Designing a minibinder against a Ureaplasma 4'-phosphopantetheinyl transferase

The binder covers a surface of helices, loops and a short stretch of strand, where hydrophobic side chains lie among charged ones. This surface belongs to a 4'-phosphopantetheinyl transferase superfamily protein from Ureaplasma, and the 72-residue starting design meets it with helices 1 and 3.

Target sequence: MQLRHGIDLINLQRKELKNNILAKRVLTKNEYQFYLNHSNSSWVLGVIFSCKEAVMKAFYLQYLYDDIEIKITKGPWLVHIKNQPTNLILTTSFEDNLMIASVIGHL

Starting binder: NREELEELFEVLVFVRERLLDVSARAGRPLPPETREQLRQMFDAAIREAEARGKDPGDMVMDVFMENLRALQ

Co-folded model of the target and the binder:
Amino acid sequence: MQLRHGIDLINLQRKELKNNILAKRVLTKNEYQFYLNHSNSSWVLGVIFSCKEAVMKAFYLQYLYDDIEIKITKGPWLVHIKNQPTNLILTTSFEDNLMIASVIGHL
Amino acid sequence: NREELEELFEVLVFVRERLLDVSARAGRPLPPETREQLRQMFDAAIREAEARGKDPGDMVMDVFMENLRALQ
């Protein structure tokens, strides 16, 4: 198995992150409930979307938005693929309106 | 409705710009040829959905996602 790495950069002020159609098409059912219940829903959408893009890039689009679920926790954020936990390491960093997501590991 | 479908098209443009522009064009508008190809796929999927009596938005998303999976 080869080690994989994916990285994504997004401006969390992108107007597209206010679009509920994007949220409906990109988020899993669990993520969508979290998005609806969060006071800053555009932030949630942008963060989850970028984390998913990092995963997708790491694995050459083998997994798409519906296959991936991001668990935002108090500890390390977790990546589930096809409803199974993974050992992928997801790291994020924020500066101003920018967010970077980095995913490393193998499945 | 047509307005929601046009918003969906712009969502697909946004997604395509972020995933399939692996060069220094990341975050830039799609080239006109690429946007036209996306529009042609979009319109064809809507016609197919209408012919089969299926939801146009769902058909568009299915076709779009299958096309993304075909890329490597």

The structures and outcomes described here are all computed predictions that no measurement has confirmed. Each variant is made from the current lead, the best design so far, and compared with it. Replacements are always in the binder.

1. Binder D58 forms a salt bridge with target R25, and M61, also on helix 3, rests against that arginine. Is the D58L, M61Y variant worth pursuing for binding? Result: No, it is predicted to bind worse. Y61 still lies against the arginine, but L58 only grazes it. Losing the charge pair is the likely cost.

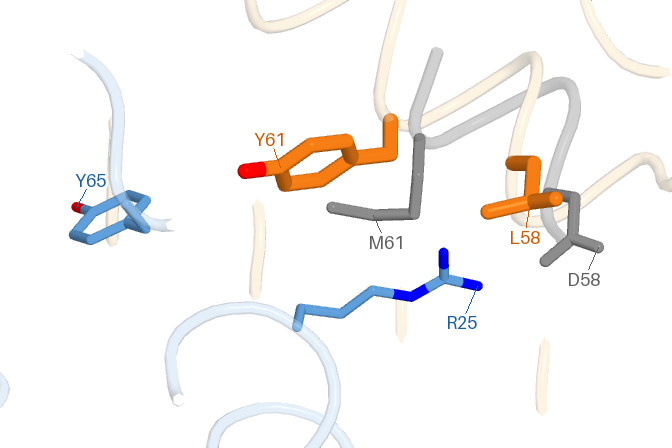
D58L and M61Y near target R25 and Y65, with old side chains gray, new ones orange and target residues blue. Here and below, any dashes link polar atoms that lie close in one sampled model; some don't hold up in repeat predictions, and the text doesn't count them.

2. On helix 1, R18 forms salt bridges with target D8 and E53, hydrogen-bonds to the L9 backbone and touches I10 and F49. Binder L19 meets target M56 and Y65. How do R18V and L19D change affinity? Result: They probably lower it. The variant cannot be placed reliably. Removing a positive charge and adding a negative one near target acids may be responsible.

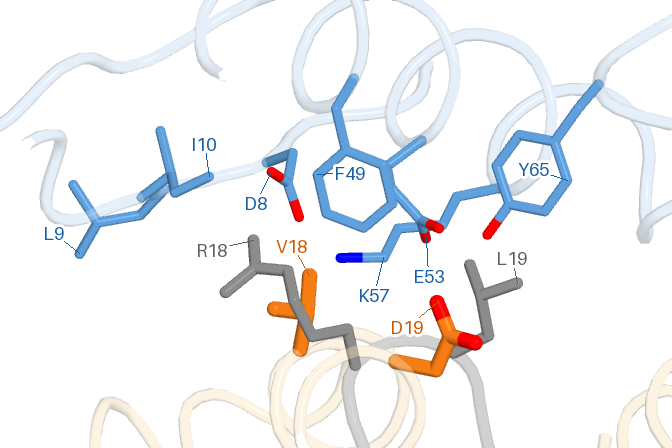
R18V and L19D with target D8, L9, I10, F49, E53, K57 and Y65.

3. S23 on helix 1 has no consistent partner, while M61 touches target R25. Do S23F and M61Y strengthen, weaken or preserve binding? Result: They strengthen it, by this prediction, and become part of the current lead. F23 reaches target L61, and Y61 adds a hydrogen bond to the backbone of target R25. Binder D21, V22 and R25 also gain contacts around target M56 and K57. A longer engaged stretch of helix 1 may explain the improvement, though neither replacement is tested alone.

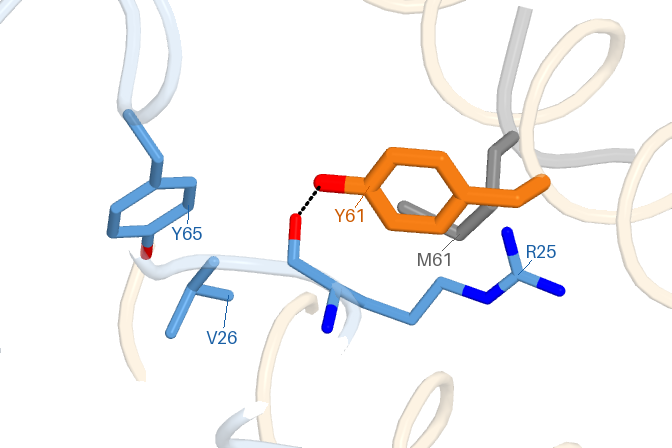
M61Y beside target R25, V26 and Y65.

4. D58 pairs with target R25, and R69, farther along helix 3, leans on target L64. Gain, loss or no change from D58Q with R69H? Result: A large predicted loss. H69 stays against L64, but Q58 has no lasting contact. Binder Y61 loses its hydrogen bond, and M65 leaves target L64. A neutral amide seems a poor substitute for the acid.

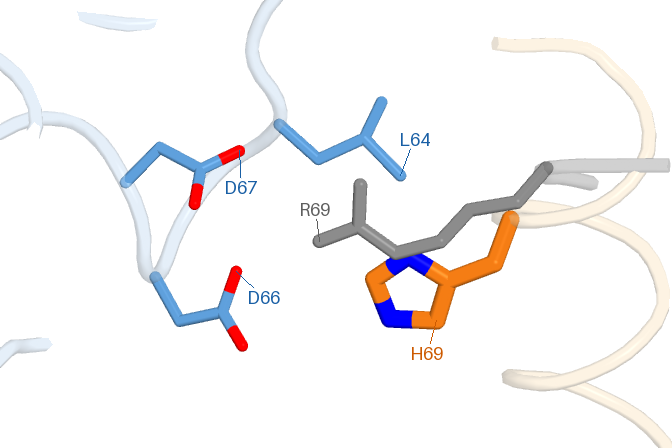
R69H near target L64, D66 and D67.

5. V11 on helix 1 sits against target I21 and L22, and D58 pairs with target R25. Would V11I with D58T make a stronger or weaker binder? Result: Weaker, as modelled. I11 touches target E16, N19 and L22, while both it and binder L8 lose target I21. T58 hardly reaches the arginine. Either the shifted packing or the missing salt bridge could be the cause.

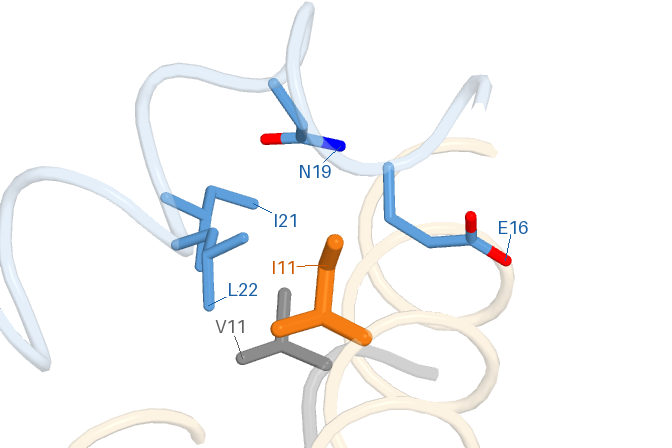
V11I among target E16, N19, I21 and L22.

6. In the current lead, L19 rests on target Y65. Would L19Q leave the design binding any differently? Result: Yes, it is expected to bind much more weakly. Q19 hydrogen-bonds to target E53, but binder V22 shifts from target M56 to Y60, and binder R25 leaves target K57. The new bond apparently cannot repay the cost of putting a polar group in hydrophobic surroundings.

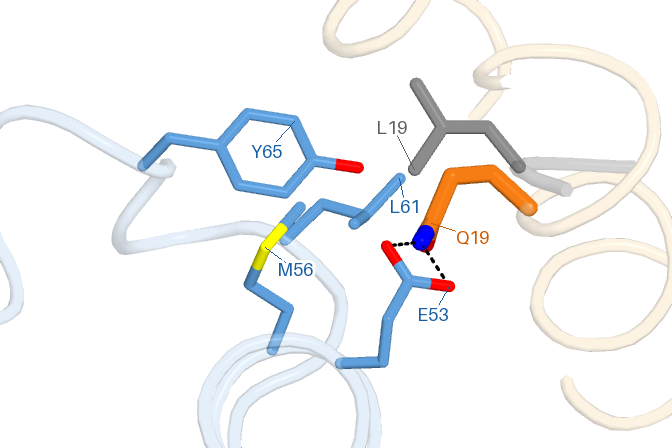
L19Q with target E53, M56, L61 and Y65.

7. R18 bridges target D8 and E53, while R69 touches target L64. Is the R18Y, R69Y variant worth pursuing? Result: No, its predicted binding is far worse. Y18 still contacts target I10, F49 and E53, but the salt bridges and backbone hydrogen bond disappear. Y69 adds target L61, while several contacts elsewhere drop away. Aromatic packing probably cannot replace the polar network at position 18.

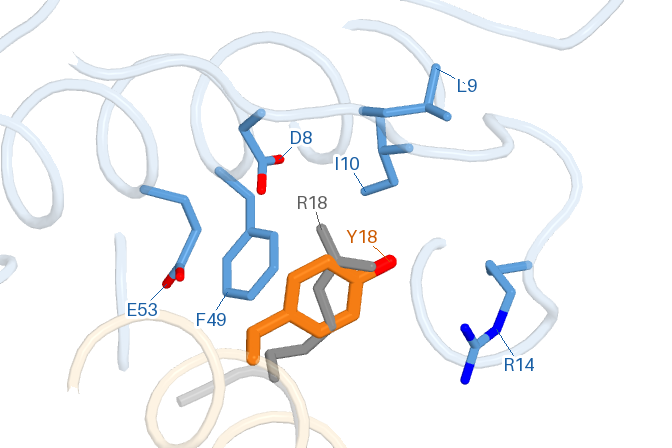
R18Y with target D8, L9, I10, R14, F49 and E53.

8. L19 contacts target Y65, and R69 contacts target L64. How do L19I and R69L change affinity? Result: The prediction is that they lower it. I19 switches to target M56 and L61, and L69 stays on L64. Binder V22 loses target M56, and Y61 loses its hydrogen bond. Isoleucine branches closer to the backbone than leucine, so shape may matter at 19, although R69L could also contribute.

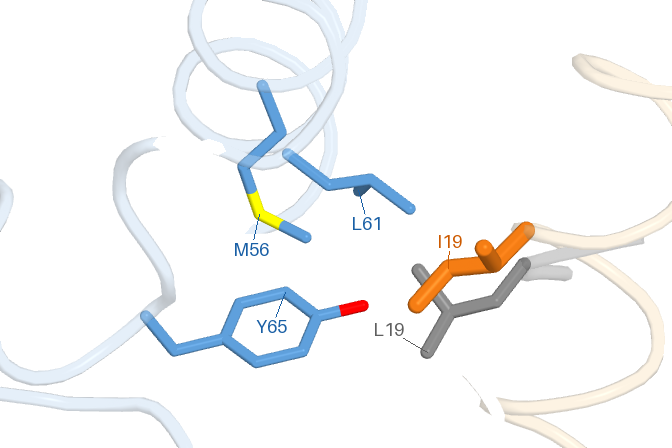
L19I near target M56, L61 and Y65.

9. R18 holds target D8, E53 and the L9 backbone. What is the best estimate of how R18W alone affects binding? Result: It weakens it greatly, by this prediction. No dependable bound arrangement emerges. Tryptophan is bulky, rigid and uncharged, which suggests that this acidic site needs the charge and flexible reach of arginine.

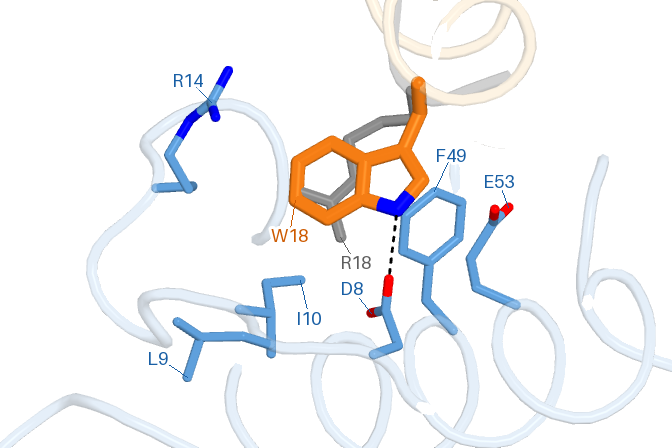
R18W with target D8, L9, I10, R14, F49 and E53.

10. On helix 1, E7 touches target I21, and F14 lies among target R14, E16, L22 and F49. Gain, loss or no change from E7S with F14N? Result: A large computed loss. The binder's placement becomes uncertain. Exchanging a well-surrounded ring for a small polar group is a plausible cause, but the effect of E7S is not separated out.

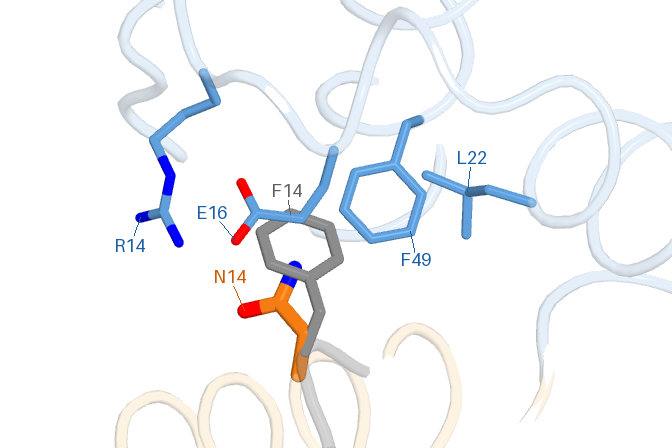
F14N, superimposed on the earlier design's pose, with target R14, E16, L22 and F49.

11. V60 and V63 on helix 3 make no sustained contact with the target. Would V60I with V63I give a stronger or weaker binder? Result: Weaker, in the prediction. Neither isoleucine engages the target. Binder L68 and Q72 gain contacts, while E7 and V15 lose theirs. The helices may settle differently, but the contacts offer no clear explanation.

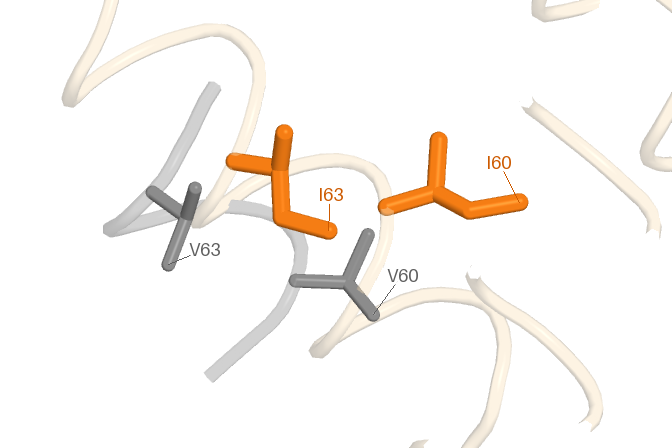
V60I and V63I, with no target residue near enough to show.

12. R69 lies against target L64, and the terminal Q72 hydrogen-bonds to the backbone of target L61. Would R69W with Q72N alter binding? Result: Yes, it is predicted to be weaker. W69 covers target L61 and L64, but N72 finds no stable partner. Binder Y61 loses its hydrogen bond, and M65 leaves target L64. These losses may outweigh the larger ring's added contact.

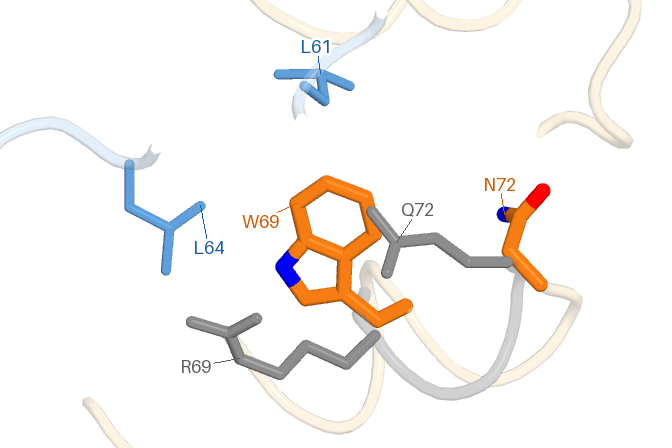
R69W and Q72N by target L61 and L64, with the old binder superimposed on the new pose.

13. Y61 and Q72 hydrogen-bond to the target backbone at R25 and L61, respectively. Is the Y61F, Q72L variant worth pursuing? Result: Yes, it is predicted to bind better, and it becomes the current lead. Both hydrogen bonds go, but F61 meets target I21, L22 and R25, and L72 meets target L61 and L64. Binder D62 gains a salt bridge to target R25, and some helix 1 contacts rearrange. Better coverage of hydrophobic surface probably helps, with the credit belonging to the pair.

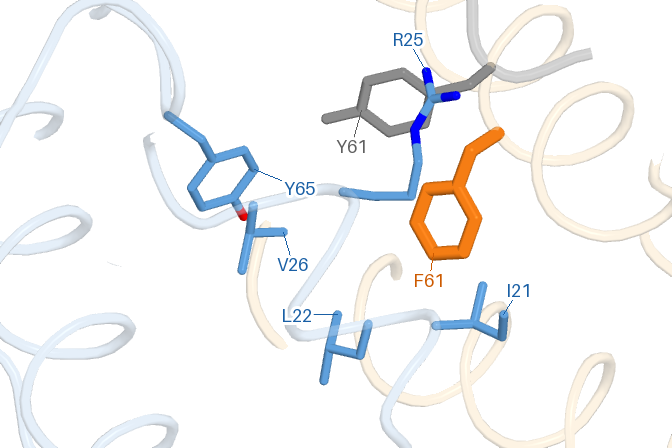
Y61F among target I21, L22, R25, V26 and Y65.

14. E10 on helix 1 only brushes target E16, while F61 contacts target I21, L22 and R25. How do E10I and F61M change affinity? Result: They are expected to lower it sharply. I10 remains marginal, M61 keeps only the arginine, and binder A26 loses target L61. Removing the ring is the more visible cause, though a hydrophobic residue at 10 may also hurt.

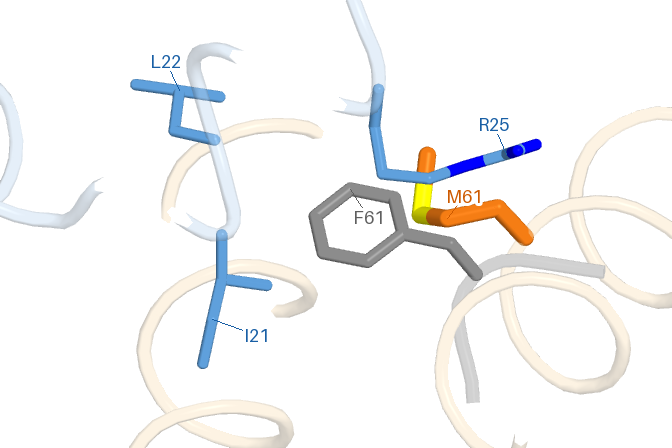
F61M beside target I21, L22 and R25.

15. L19 still rests on target Y65. Does L19Q strengthen, weaken or preserve binding in this newer lead? Result: It weakens it greatly, by the computed estimate. Q19 scarcely reaches Y65, and binder V22 loses target L61. The same outcome in two backgrounds supports a preference for a nonpolar side chain here.

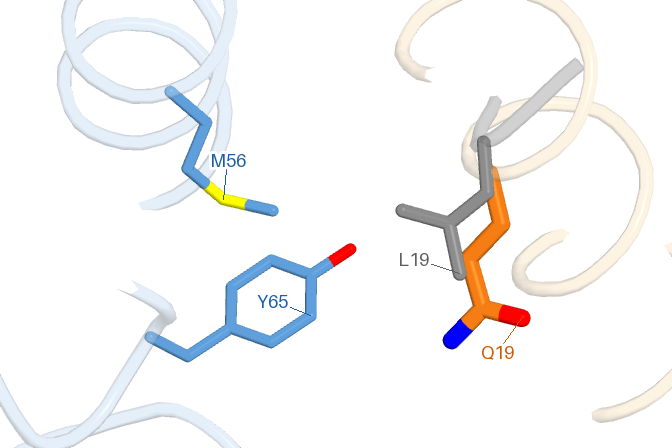
L19Q near target M56 and Y65.

16. A26 on helix 1 touches target Y60 and L61. R69 contacts target L64 and now forms a salt bridge with D66. Gain, loss or no change from A26V with R69I? Result: A predicted loss. V26 meets target K57 and Y60, I69 keeps only L64, and binder F61 loses target I21. Crowding at 26 and the missing charge pair are both possible reasons.

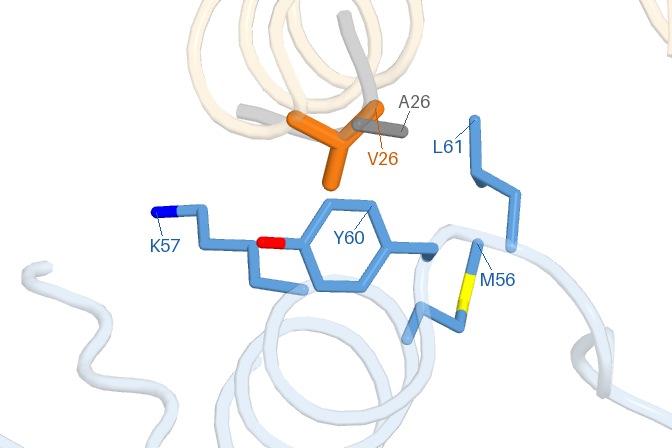
A26V with target M56, K57, Y60 and L61.

17. V11 now contacts target E16, N19 and L22, while F61 covers target I21, L22 and R25. Would V11W with F61S make a stronger or weaker binder? Result: Much weaker, as modelled. W11 takes up the partners of F61, and S61 retains only the arginine. Binder E10 also comes close to the like-charged target E16. A ring supplied from helix 1 apparently does not make up for the one removed from helix 3.

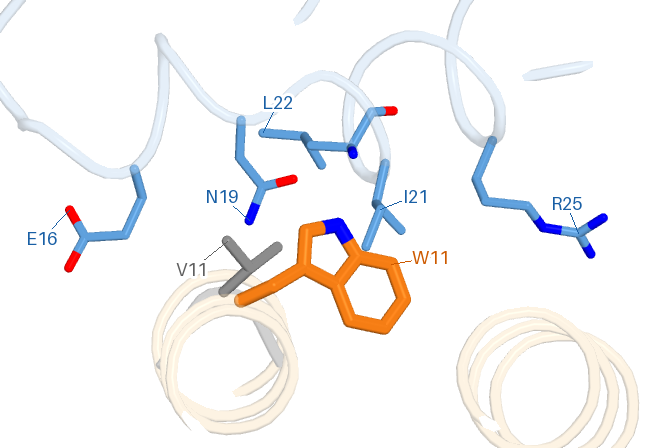
V11W among target E16, N19, I21, L22 and R25.

18. The binder's own R25, on helix 1, lies along target K57, and D62 on helix 3 pairs with the target's R25. Would R25M with D62V leave the design binding differently? Result: Yes, far more weakly, according to the prediction. The complex is too uncertain to read new contacts from. The lost salt bridge may contribute, as may exposing two more hydrophobic side chains.

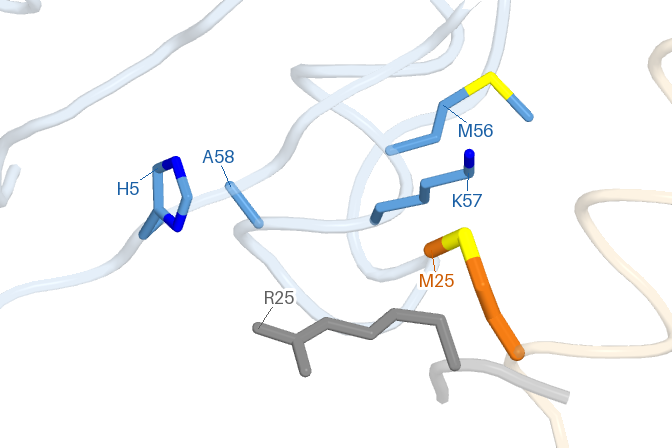
R25M, superimposed on the earlier design's pose, with target H5, M56, K57 and A58.

19. V15 on helix 1 only skims target L22, F49 and Y65. Is the V15L variant worth pursuing? Result: Yes, it is predicted to bind better, and it becomes the current lead. L15 fits against all three and also reaches target V26. The backbone of binder G57 gains a hydrogen bond to target R25, while contacts around V11 and F14 shift. Leucine probably fills a hydrophobic hollow that the shorter valine leaves partly empty.

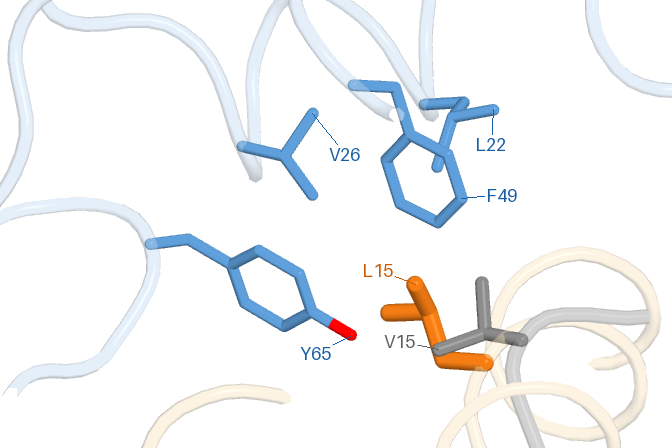
V15L among target L22, V26, F49 and Y65.

The best design overall is variant 19, which carries V15L, S23F, M61F and Q72L and is predicted to be far better than the start.

Final binder: NREELEELFEVLVFLRERLLDVFARAGRPLPPETREQLRQMFDAAIREAEARGKDPGDMVFDVFMENLRALL

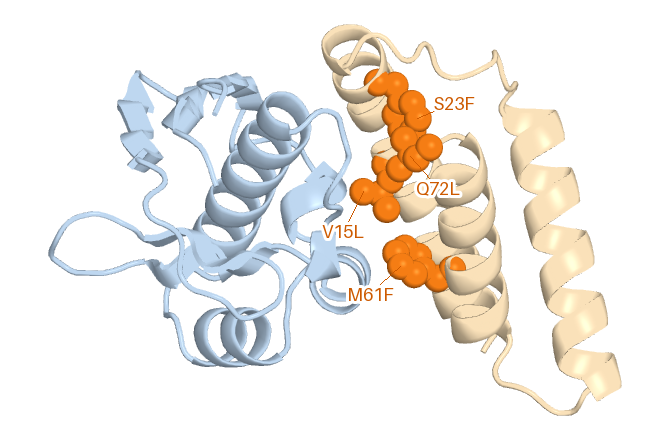
The final complex, with the target pale blue, the binder pale orange and side chains that differ from the start as orange spheres.

What does this target want from a binder? The predictions favor an arginine at position 18 of helix 1, where it meets target D8, E53 and the L9 backbone. Beside it they favor hydrophobic side chains: F14 and L15 against target L22 and F49, and V11 against target I21 and L22. Leucine remains the preferred choice at 19, although it has no steady target contact in the final model. Farther along, binder V22, F23 and A26 gather around target L61, joined by the terminal L72.

On helix 3, the predictions favor an acid at 58 and phenylalanine at 61, both facing target R25, and an arginine at 69 beside target L64 and D66. These preferences come from paired replacements, so they are less certain than those at 15, 18 and 19.

The changes to avoid, by these predictions, are replacing R18 with an uncharged residue, putting polar groups at 14 or 19, and trading the helix 3 salt bridges for neutral side chains. An extra hydrogen bond or a bigger ring is not enough in itself. The favored designs extend hydrophobic contact while keeping the starting charge pairs.